Edits to a minibinder against a bacterial Htaa domain-containing protein

The target was a bacterial Htaa domain-containing protein, with this sequence: MTAGVGPCALPRVGLTWGIKRSFIRYIATLPDGRHAMSEGAHLGETSYFTFPPVPSPDAPQVVRFGGDVRLGGHGGMLDILIAEPWVEMTGSGPILSVVDPTGWPDRSRRIPLAELHLREAEHGLTERRYAATLTGAGAVIFDDHYPPGTELDTLVIE

The starting design was this 87-residue minibinder: GYKLHFPKSDDDPVSLAKHFLLKFLRDSKEYLRENGKSDGGIKFPEDSEYSGNEPLEVEMSQEAFDALPKQSQQVFLDITSFLLASQ

Here is the predicted structure of the unmutated complex.
């Protein structure tokens, strides 16, 4: 029996995130639309993805999640990878970073996908919620289908 | 062939589909050129500033359509069917 629970900062569930609801809904309309989850990412009872927490005891400014989500359609013309999302506290505010898909399957390089804004003002819940807006580097991940500044789904960390 | 007009729309999935259609048409013209085929039957606005909300007019001649791989033909039909059903 271990002496206790994990680190106080470690989320108990992970990161729950729909990425962008309208984009996911579009993929669901495609005859060959698909999504695949790996490395512990999964789809809950709703249409939201959950990325499992990963301990980062030596990096308190970073909250790490594992898991990969791949979205596909249009005979391969749509091919989007979101892997290992991290919430990083930077000097200019929190960001969401992901593995740089251009180096895949190399996981060592990251890009800032979105700028985050904490919305934890809601009463009664212990979860953290971040509003997210797409960065210029993040727009490349979506093959420039959305411009920088596009609002993405809210992140829920619990 | 196909001569299609898609009206102005503020719906995000419609804008996304228009962008996919334009990317598909650009790729299709390149495919035809690389395979020694005429690409003049594929017409679309080449404005790099296209927003997706604006009206969109595209053409795909029957000759051009028939010269594409079957999978590409299906992608074209899938995207345009979505856009037509969204009007």
């Amino acid at each position: 029996m271990t002496a206790g629970v994990g680190p106080c900062a470690l989320p108990r569930v992970g990161l729950t995130w729909g990425i962008k609801r309208s984009f996911i809904r579009y993929i669901a309309t495609l005859p060959d639309g698909r999504h695949a989850m790996s490395e512990g990412a999964h789809l809950g009872e709703t249409s939201y993805f959950t990325f499992p927490p990963v301990p980062s005891p030596d990096a308190p400014q970073v909250v790490r999640f594992g898991g990969d989500v791949r979205l596909g359609g249009h005979g391969g013309m749509l091919d989007i990878l979101i892997a290992e999302p991290w919430v990083e506290m930077t000097g200019s505010g929190p960001i969401l970073s992901v593995v740089d898909p251009t180096g895949w399957p190399d996981r060592s390089r990251r890009i800032p996908l979105a700028e985050l804004h904490l919305r934890e003002a809601e009463h009664g819940l212990t979860e953290r919620r971040y509003a997210a807006t797409l960065t210029g580097a993040g727009a490349v991940i979506f093959d420039d289908h959305y411009p920088p500044g596009t609002e993405l789904d809210t992140l829920v960390i619990e | 062939g196909y001569k299609l007009h898609f009206p102005k729309s503020d719906d995000d999935p419609v804008s996304l589909a228009k962008h996919f259609l334009l990317k598909f048409l650009r790729d299709s013209k390149e495919y035809l050129r690389e395979n020694g085929k005429s690409d003049g039957g594929i017409k679309f606005p080449e404005d790099s500033e296209y927003s997706g909300n604006e009206p969109l007019e595209v053409e795909m001649s029957q000759e051009a359509f028939d010269a594409l791989p079957k999978q590409s033909q299906q992608v074209f039909l899938d995207i345009t069917s979505f856009l037509l059903a969204s009007q």

Every structure and every outcome here came from computation, and none was measured in an experiment.

Introducing V75->L into the binder greatly decreased its predicted affinity for the target. In the parent, meaning the best design so far, V75 sat on helix 3 and rested against the target's H74. With leucine there, the binder could no longer be placed on the target with confidence. Leucine is just one carbon larger and branches farther from the backbone, so this spot may have had little room for another shape. The parent kept its valine.

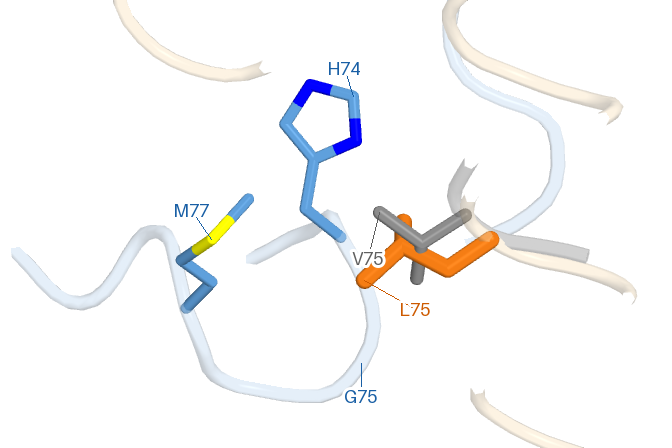
The binder's V75->L edit beside target residues H74, G75 and M77, with the old side chain in gray, the new one in orange and the target's residues in blue. These views use one predicted model apiece and draw its polar contacts as dashes; some don't hold up in repeat predictions, and the text doesn't count them.

Against the target, D12->Y made for a far worse binder in the prediction. The parent's D12, on helix 1, lay against the target's S22 and Y146 and formed hydrogen bonds with both. Tyrosine replaced a compact, charged acceptor with a bulky ring, which probably could not reproduce those bonds. The mutant gave no reliable complex and was dropped.

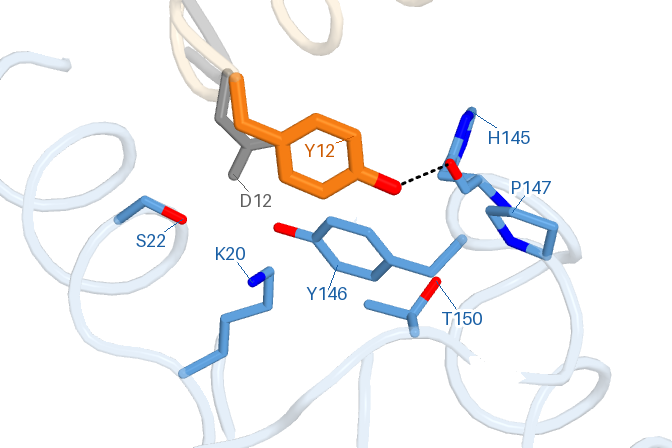
The binder's D12->Y edit, with target residues including K20, S22, H145 and Y146.

What Q71->E did, basically, was leave predicted binding about as it was. The binder's Q71, on helix 3, only grazed the target's G75, and the glutamate made no lasting contact at all. There was apparently little to lose here, and the new charge found no partner on the target. The parent stayed the same.

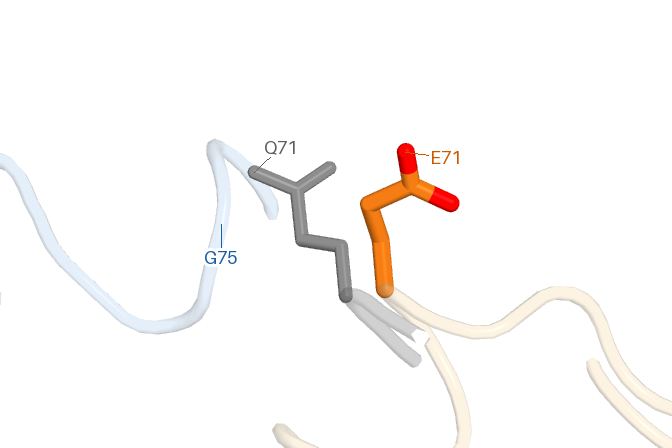
The binder's Q71->E edit near the target's G75.

Predicted binding after D78->F was far weaker. On helix 3, the parent's D78 touched the target's P31 and sat close to the target's D32. Two neighboring negative charges look like something worth removing, and aromatic rings often stack well on proline, yet this mutant had no dependable position on the target. Perhaps the site needed something shorter or more polar. The aspartate stayed.

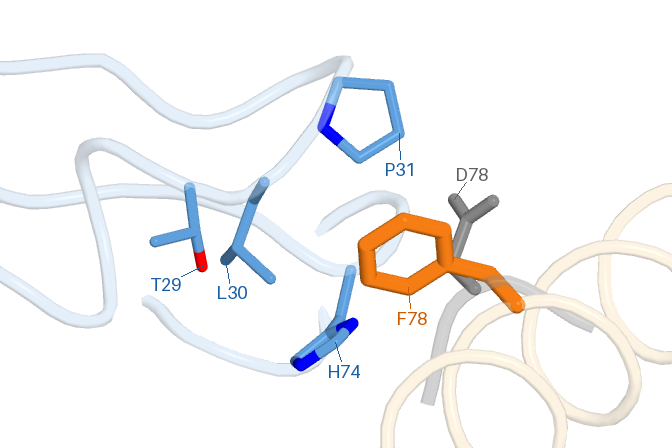
The binder's D78->F edit, with target residues T29, L30, P31 and H74.

For D12->Q, the computed result was severely impaired binding to the target. Glutamine can form hydrogen bonds, but it is neutral and one carbon longer than aspartate. Either difference could have upset the parent's bonds to the target's S22 and Y146, although the mutant's complex was too uncertain to show it. Being polar was evidently not enough, and the edit was discarded.

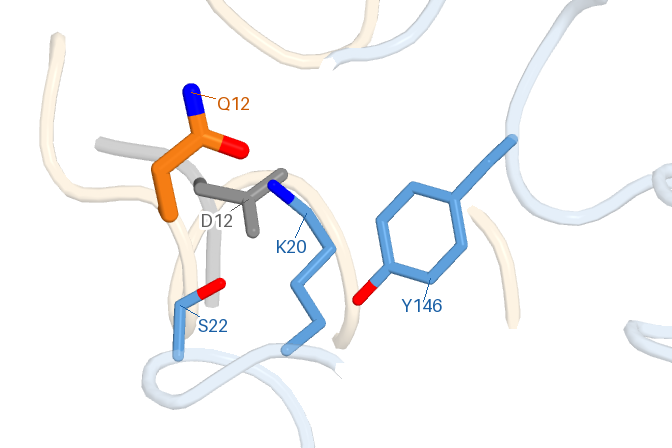
The binder's D12->Q edit, with target residues K20, S22 and Y146.

Introducing D12->N into the binder also sharply lowered its predicted affinity. Asparagine has nearly the size and shape of aspartate, but it trades one oxygen for a hydrogen-bond donor and loses the charge. Even that change left no trustworthy arrangement in place of the one bonded to the target's S22 and Y146. Taken with tyrosine and glutamine, this suggested that the carboxylate itself mattered. The parent retained D12.

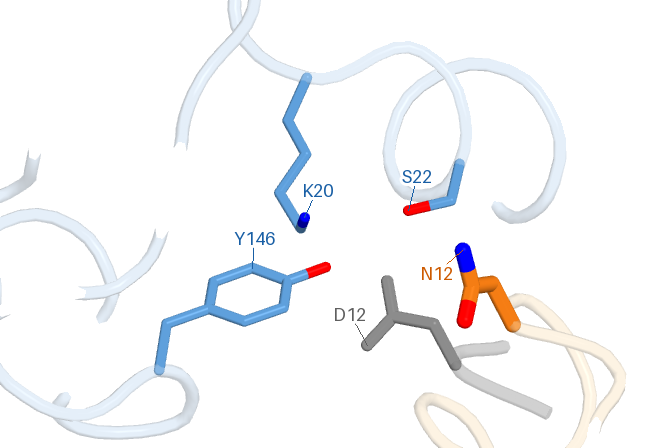
The binder's D12->N edit beside target residues K20, S22 and Y146.

Against the target, L16->R was predicted to make a much poorer binder. The parent's L16, on helix 1, nestled among the rings of the target's F23, Y26 and H145, a natural setting for a hydrophobic side chain. Arginine would presumably have had to bury a charge there and find room for its extra length. No convincing complex emerged, and leucine was kept.

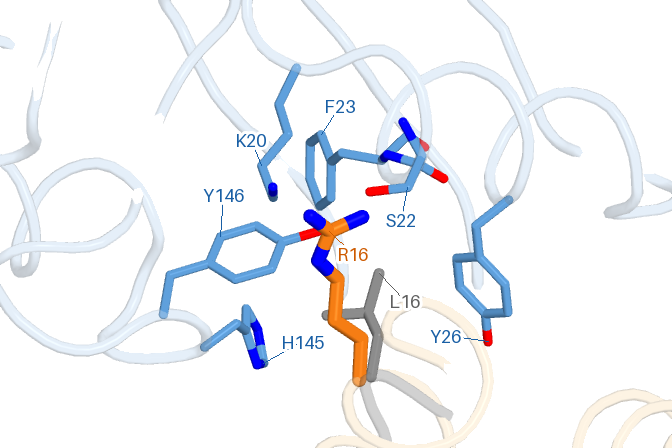
The binder's L16->R edit, laid onto the parent's pose, with target residues including F23, Y26 and H145.

What F20->H did was cut predicted binding drastically. One helical turn beyond L16, the binder's F20 reached the target's Y26, H74, M77, L78 and H145, which put it in the middle of the interface. Histidine is also a flat ring, but it is smaller and much more polar, and it probably filled this largely hydrophobic site poorly. The mutant's placement was uncertain, and the parent stood.

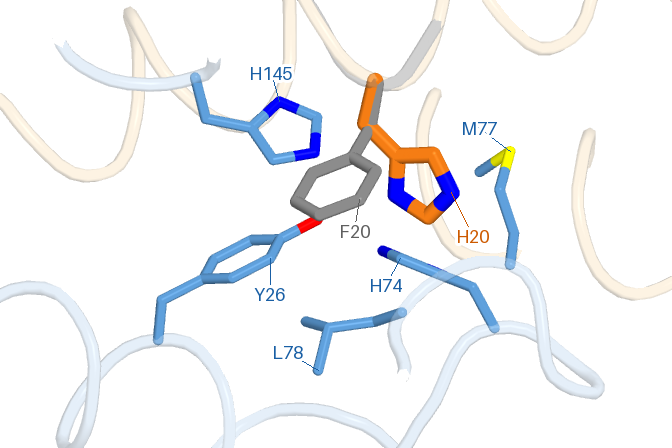
The binder's F20->H edit, laid onto the parent's pose, with target residues Y26, H74, M77, L78 and H145.

Binding after K23->E was predicted to be weaker. The parent's K23, farther along helix 1, leaned on the target's M77, whereas the mutant could not be positioned reliably. Glutamate shortened the side chain and reversed its charge, so it may have offered the methionine less surface while repelling the target's nearby D143. The edit was not carried forward.

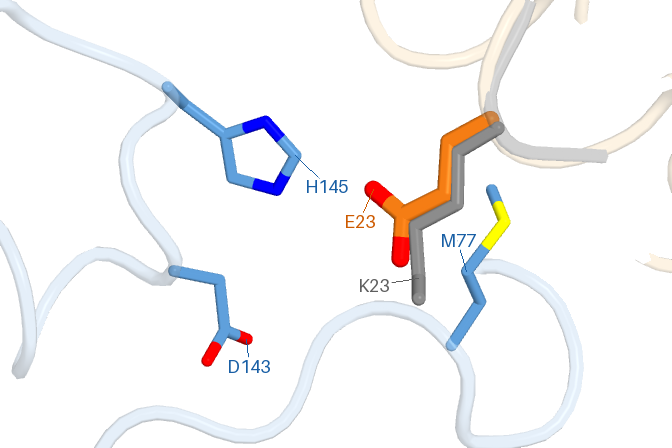
The binder's K23->E edit, with target residues M77, D143 and H145.

The prediction for D78->M was heavily impaired binding to the target. Methionine is more flexible than phenylalanine and might have adapted to the space beside the target's P31 and D32, but again no credible complex resulted. With both hydrophobic replacements faring badly, the binder's aspartate seemed to supply something that its contacts did not reveal. It remained in the parent.

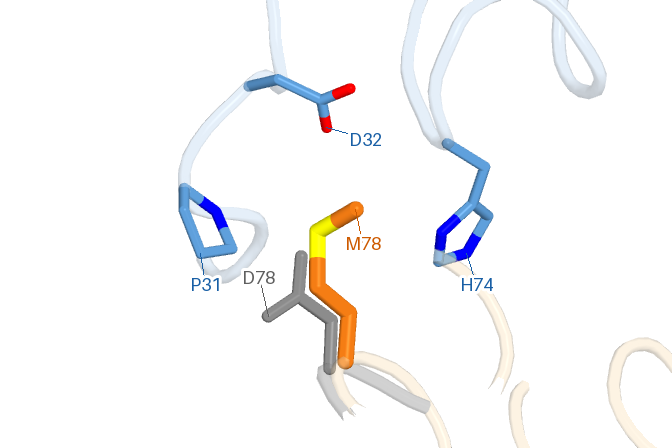
The binder's D78->M edit, with target residues P31, D32 and H74.

Introducing G52->Q into the binder greatly increased its predicted affinity for the target. Position 52 lay in a binder loop, and neither the glycine nor the glutamine was in steady contact with the target. The changes appeared on helix 1 instead. The binder's H19 gained hydrogen bonds to both the backbone and the side chain of the target's D143, and it settled against the target's H145, which the binder's F20 stopped touching.

Glycine allows a backbone unusual freedom, so replacing it may have restrained the loop and shifted how helix 1 met the target. That was only an inference, since the contacts did not show how the effect traveled. This mutant became the parent.

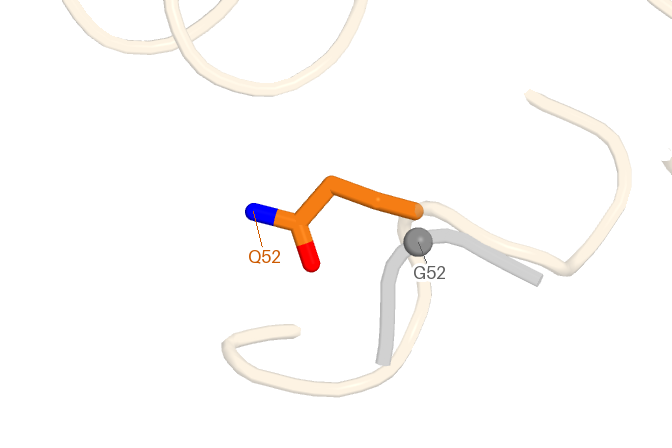
The binder's G52->Q edit, with no target residue close enough to be drawn.

Against the target, L4->F made for an essentially unchanged binder in the prediction. Position 4 belonged to the binder's first strand, and neither leucine nor phenylalanine engaged the target from there. The larger ring seemed to be tolerated without adding anything, so the parent went on with G52->Q alone.

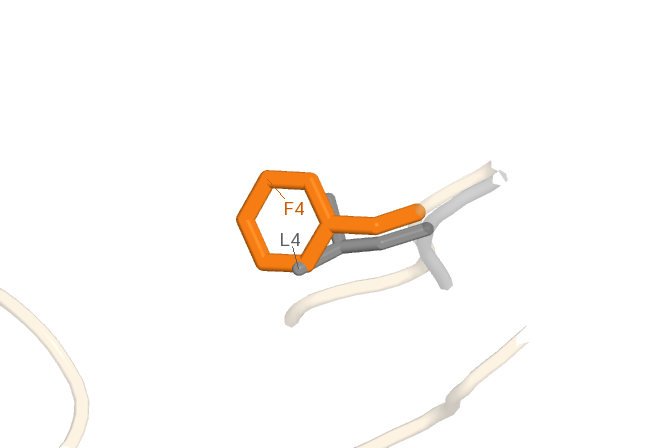
The binder's L4->F edit, with no target residue near enough to appear.

What V75->Y did was reduce modelled binding by a wide margin. Where the parent's valine had met the target's H74, the mutant yielded no interface that could be trusted. Tyrosine can stack with histidine, but it needs space to do so. Both leucine and tyrosine were larger than valine, which strengthened the suspicion of a tight fit, and V75 was retained.

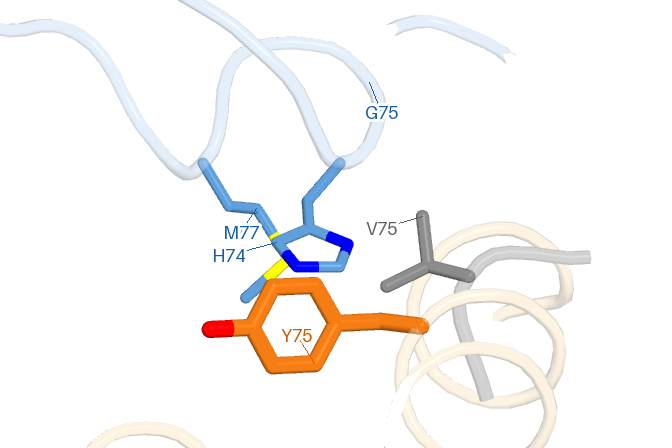
The binder's V75->Y edit, with target residues H74, G75 and M77.

Computed binding after I79->L was weaker. Both side chains touched the target's H74 from helix 3, but in the mutant the binder's F82, a turn away, lost its contact with the target's T29. Isoleucine and leucine have the same atoms and differ only in where they branch. Moving that branch may have nudged the helix enough to loosen a neighbor. The parent kept I79.

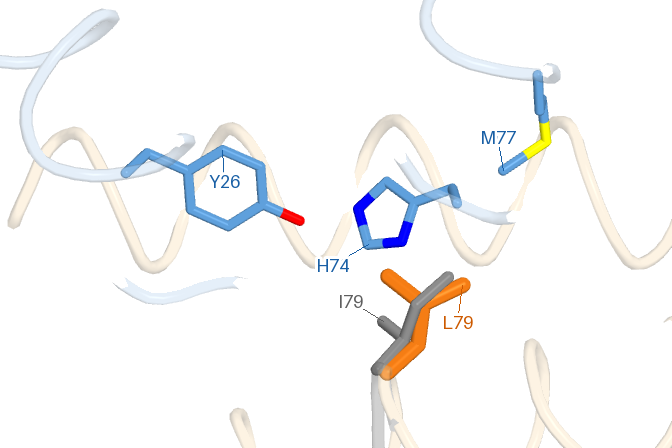
The binder's I79->L edit, with target residues Y26, H74 and M77.

For P13->M, the prediction was improved binding to the target. Near the start of helix 1, the parent's proline had touched only the target's Y26. Methionine held that contact and also reached the target's S22 and R25. Its long, flexible side chain probably helped by lying along a stretch of the target's helix that the compact proline ring could not cover. This mutant became the parent, now carrying P13->M/G52->Q.

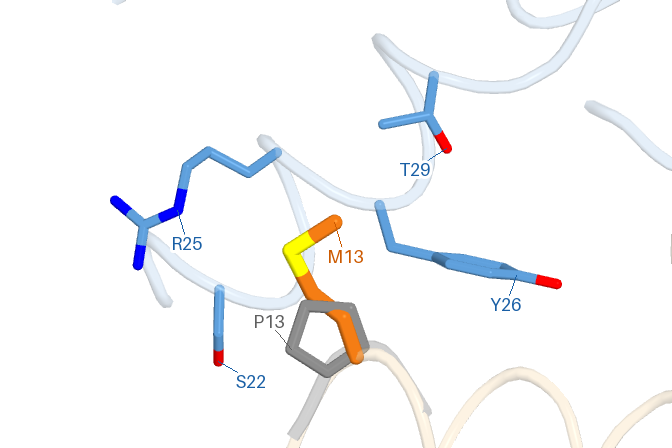
The binder's P13->M edit, with target residues S22, R25, Y26 and T29.

Introducing D12->Y into this new parent decreased its predicted affinity steeply. This time the mutant's contacts could be read. The aspartate had been hydrogen-bonded to the target's S22, H145 and Y146, whereas tyrosine made none of those bonds and merely rested on S22.

Its neighbors rearranged too. The binder's M13 left the target's S22 and Y26 and picked up T29, the binder's L16 traded the target's H145 for Y146, and the binder's H19 gained a hydrogen bond to the target's H145. Those new contacts apparently could not make up for the lost aspartate anchor, and the edit was rejected.

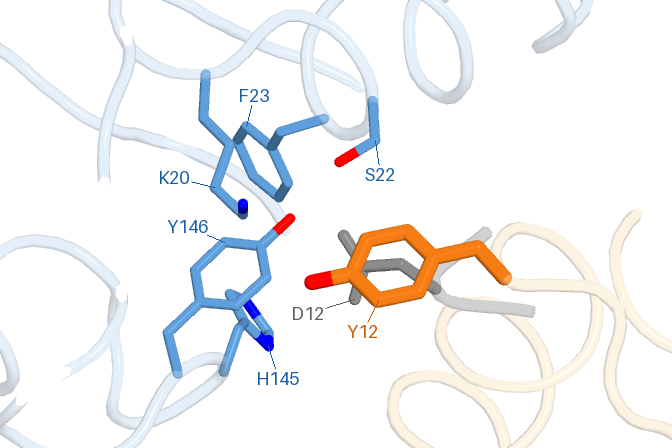
The binder's D12->Y edit, with target residues K20, S22, F23, H145 and Y146.

Against the target, K23->F gave a binder predicted to be far worse. In this parent, K23 lay against the target's M77 and D143 and formed a salt bridge with the latter. Phenylalanine kept only the methionine contact. Elsewhere, the binder's H19 lost its hydrogen bond to the backbone of the target's D143, and the binder's D12 came away from the target's Y146, although H19 and F20 made new contacts with the target's H145.

Lysine seemed to suit this site because it offered both a hydrocarbon stem for the methionine and a positive tip for the aspartate. Neither phenylalanine nor the earlier glutamate could do both jobs. K23 stayed.

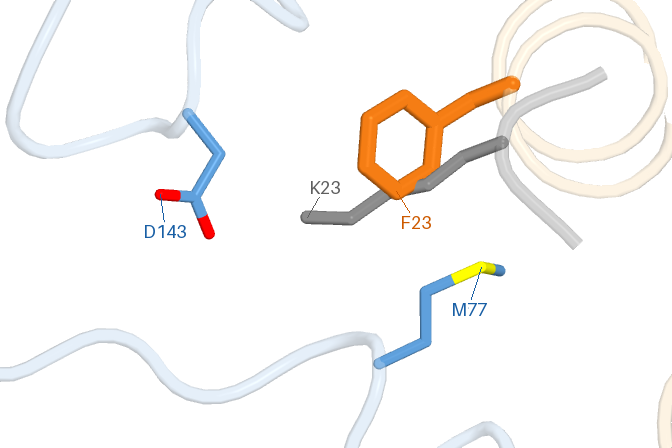
The binder's K23->F edit, with target residues M77 and D143.

Predicted binding after Q71->S was about the same. Neither the parent's glutamine nor the serine held a contact with the target from this spot on helix 3. The binder's Q52 did come to touch the target's H145, but with no clear benefit. As with glutamate earlier, position 71 seemed to matter little, and the edit was not adopted.

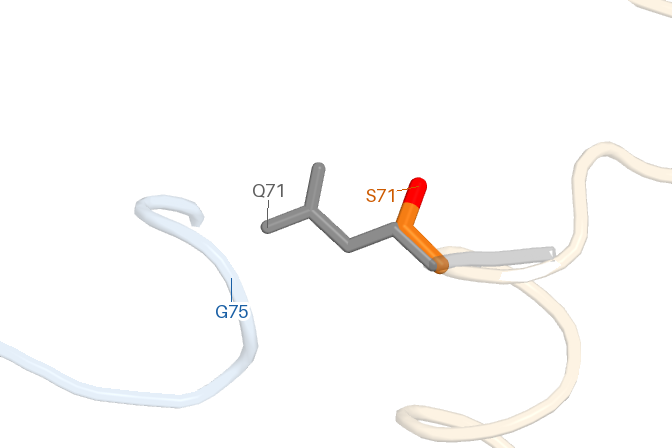
The binder's Q71->S edit near the target's G75.

The best design overall was therefore P13->M/G52->Q, which was predicted to bind far better than the starting design and had a confidently modelled interface. Its sequence was: GYKLHFPKSDDDMVSLAKHFLLKFLRDSKEYLRENGKSDGGIKFPEDSEYSQNEPLEVEMSQEAFDALPKQSQQVFLDITSFLLASQ

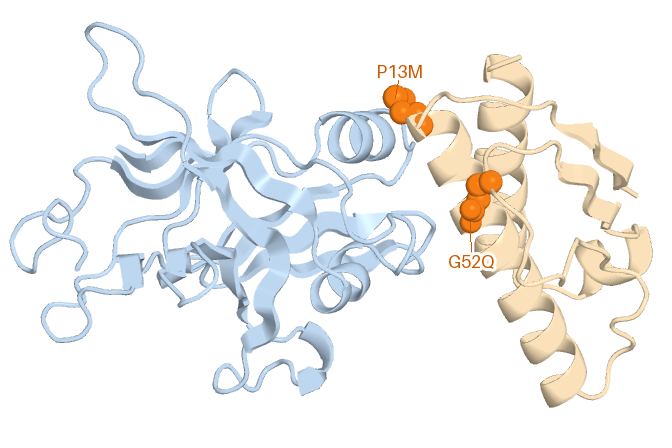
The whole final complex, with the target in pale blue, the binder in pale orange and the side chains from P13->M/G52->Q as orange spheres.

So what did this target want from a binder? The predictions favored a hydrophobic face on helix 1 with polar anchors on either side. In the middle, the binder's L16, A17, F20 and F24 together covered the target's F23, Y26, H74, M77 and L78. At one end, the binder's D12 offered a short carboxylate to the target's S22, H145 and Y146, and methionine at binder position 13 reached more of the target's helix than proline had. Toward the other end, the binder's H19 and K23 met the target's D143 with hydrogen bonds and a positive charge.

On binder helix 3, the predictions favored the beta-branched V75 and I79 against the target's H74, and aspartate at position 78 despite the like charge nearby. The binder's F82, which was never edited, lay against the target's Y26 and T29. Glutamine was strongly preferred to glycine at binder loop position 52, apparently for indirect reasons, while the edits at positions 4 and 71 made little difference.

The changes to avoid in the binder, as far as these predictions went, were replacing D12 even with asparagine, putting charge or polarity at 16 or 20, giving up the lysine at 23, enlarging 75, moving the branch at 79, and making 78 large and hydrophobic.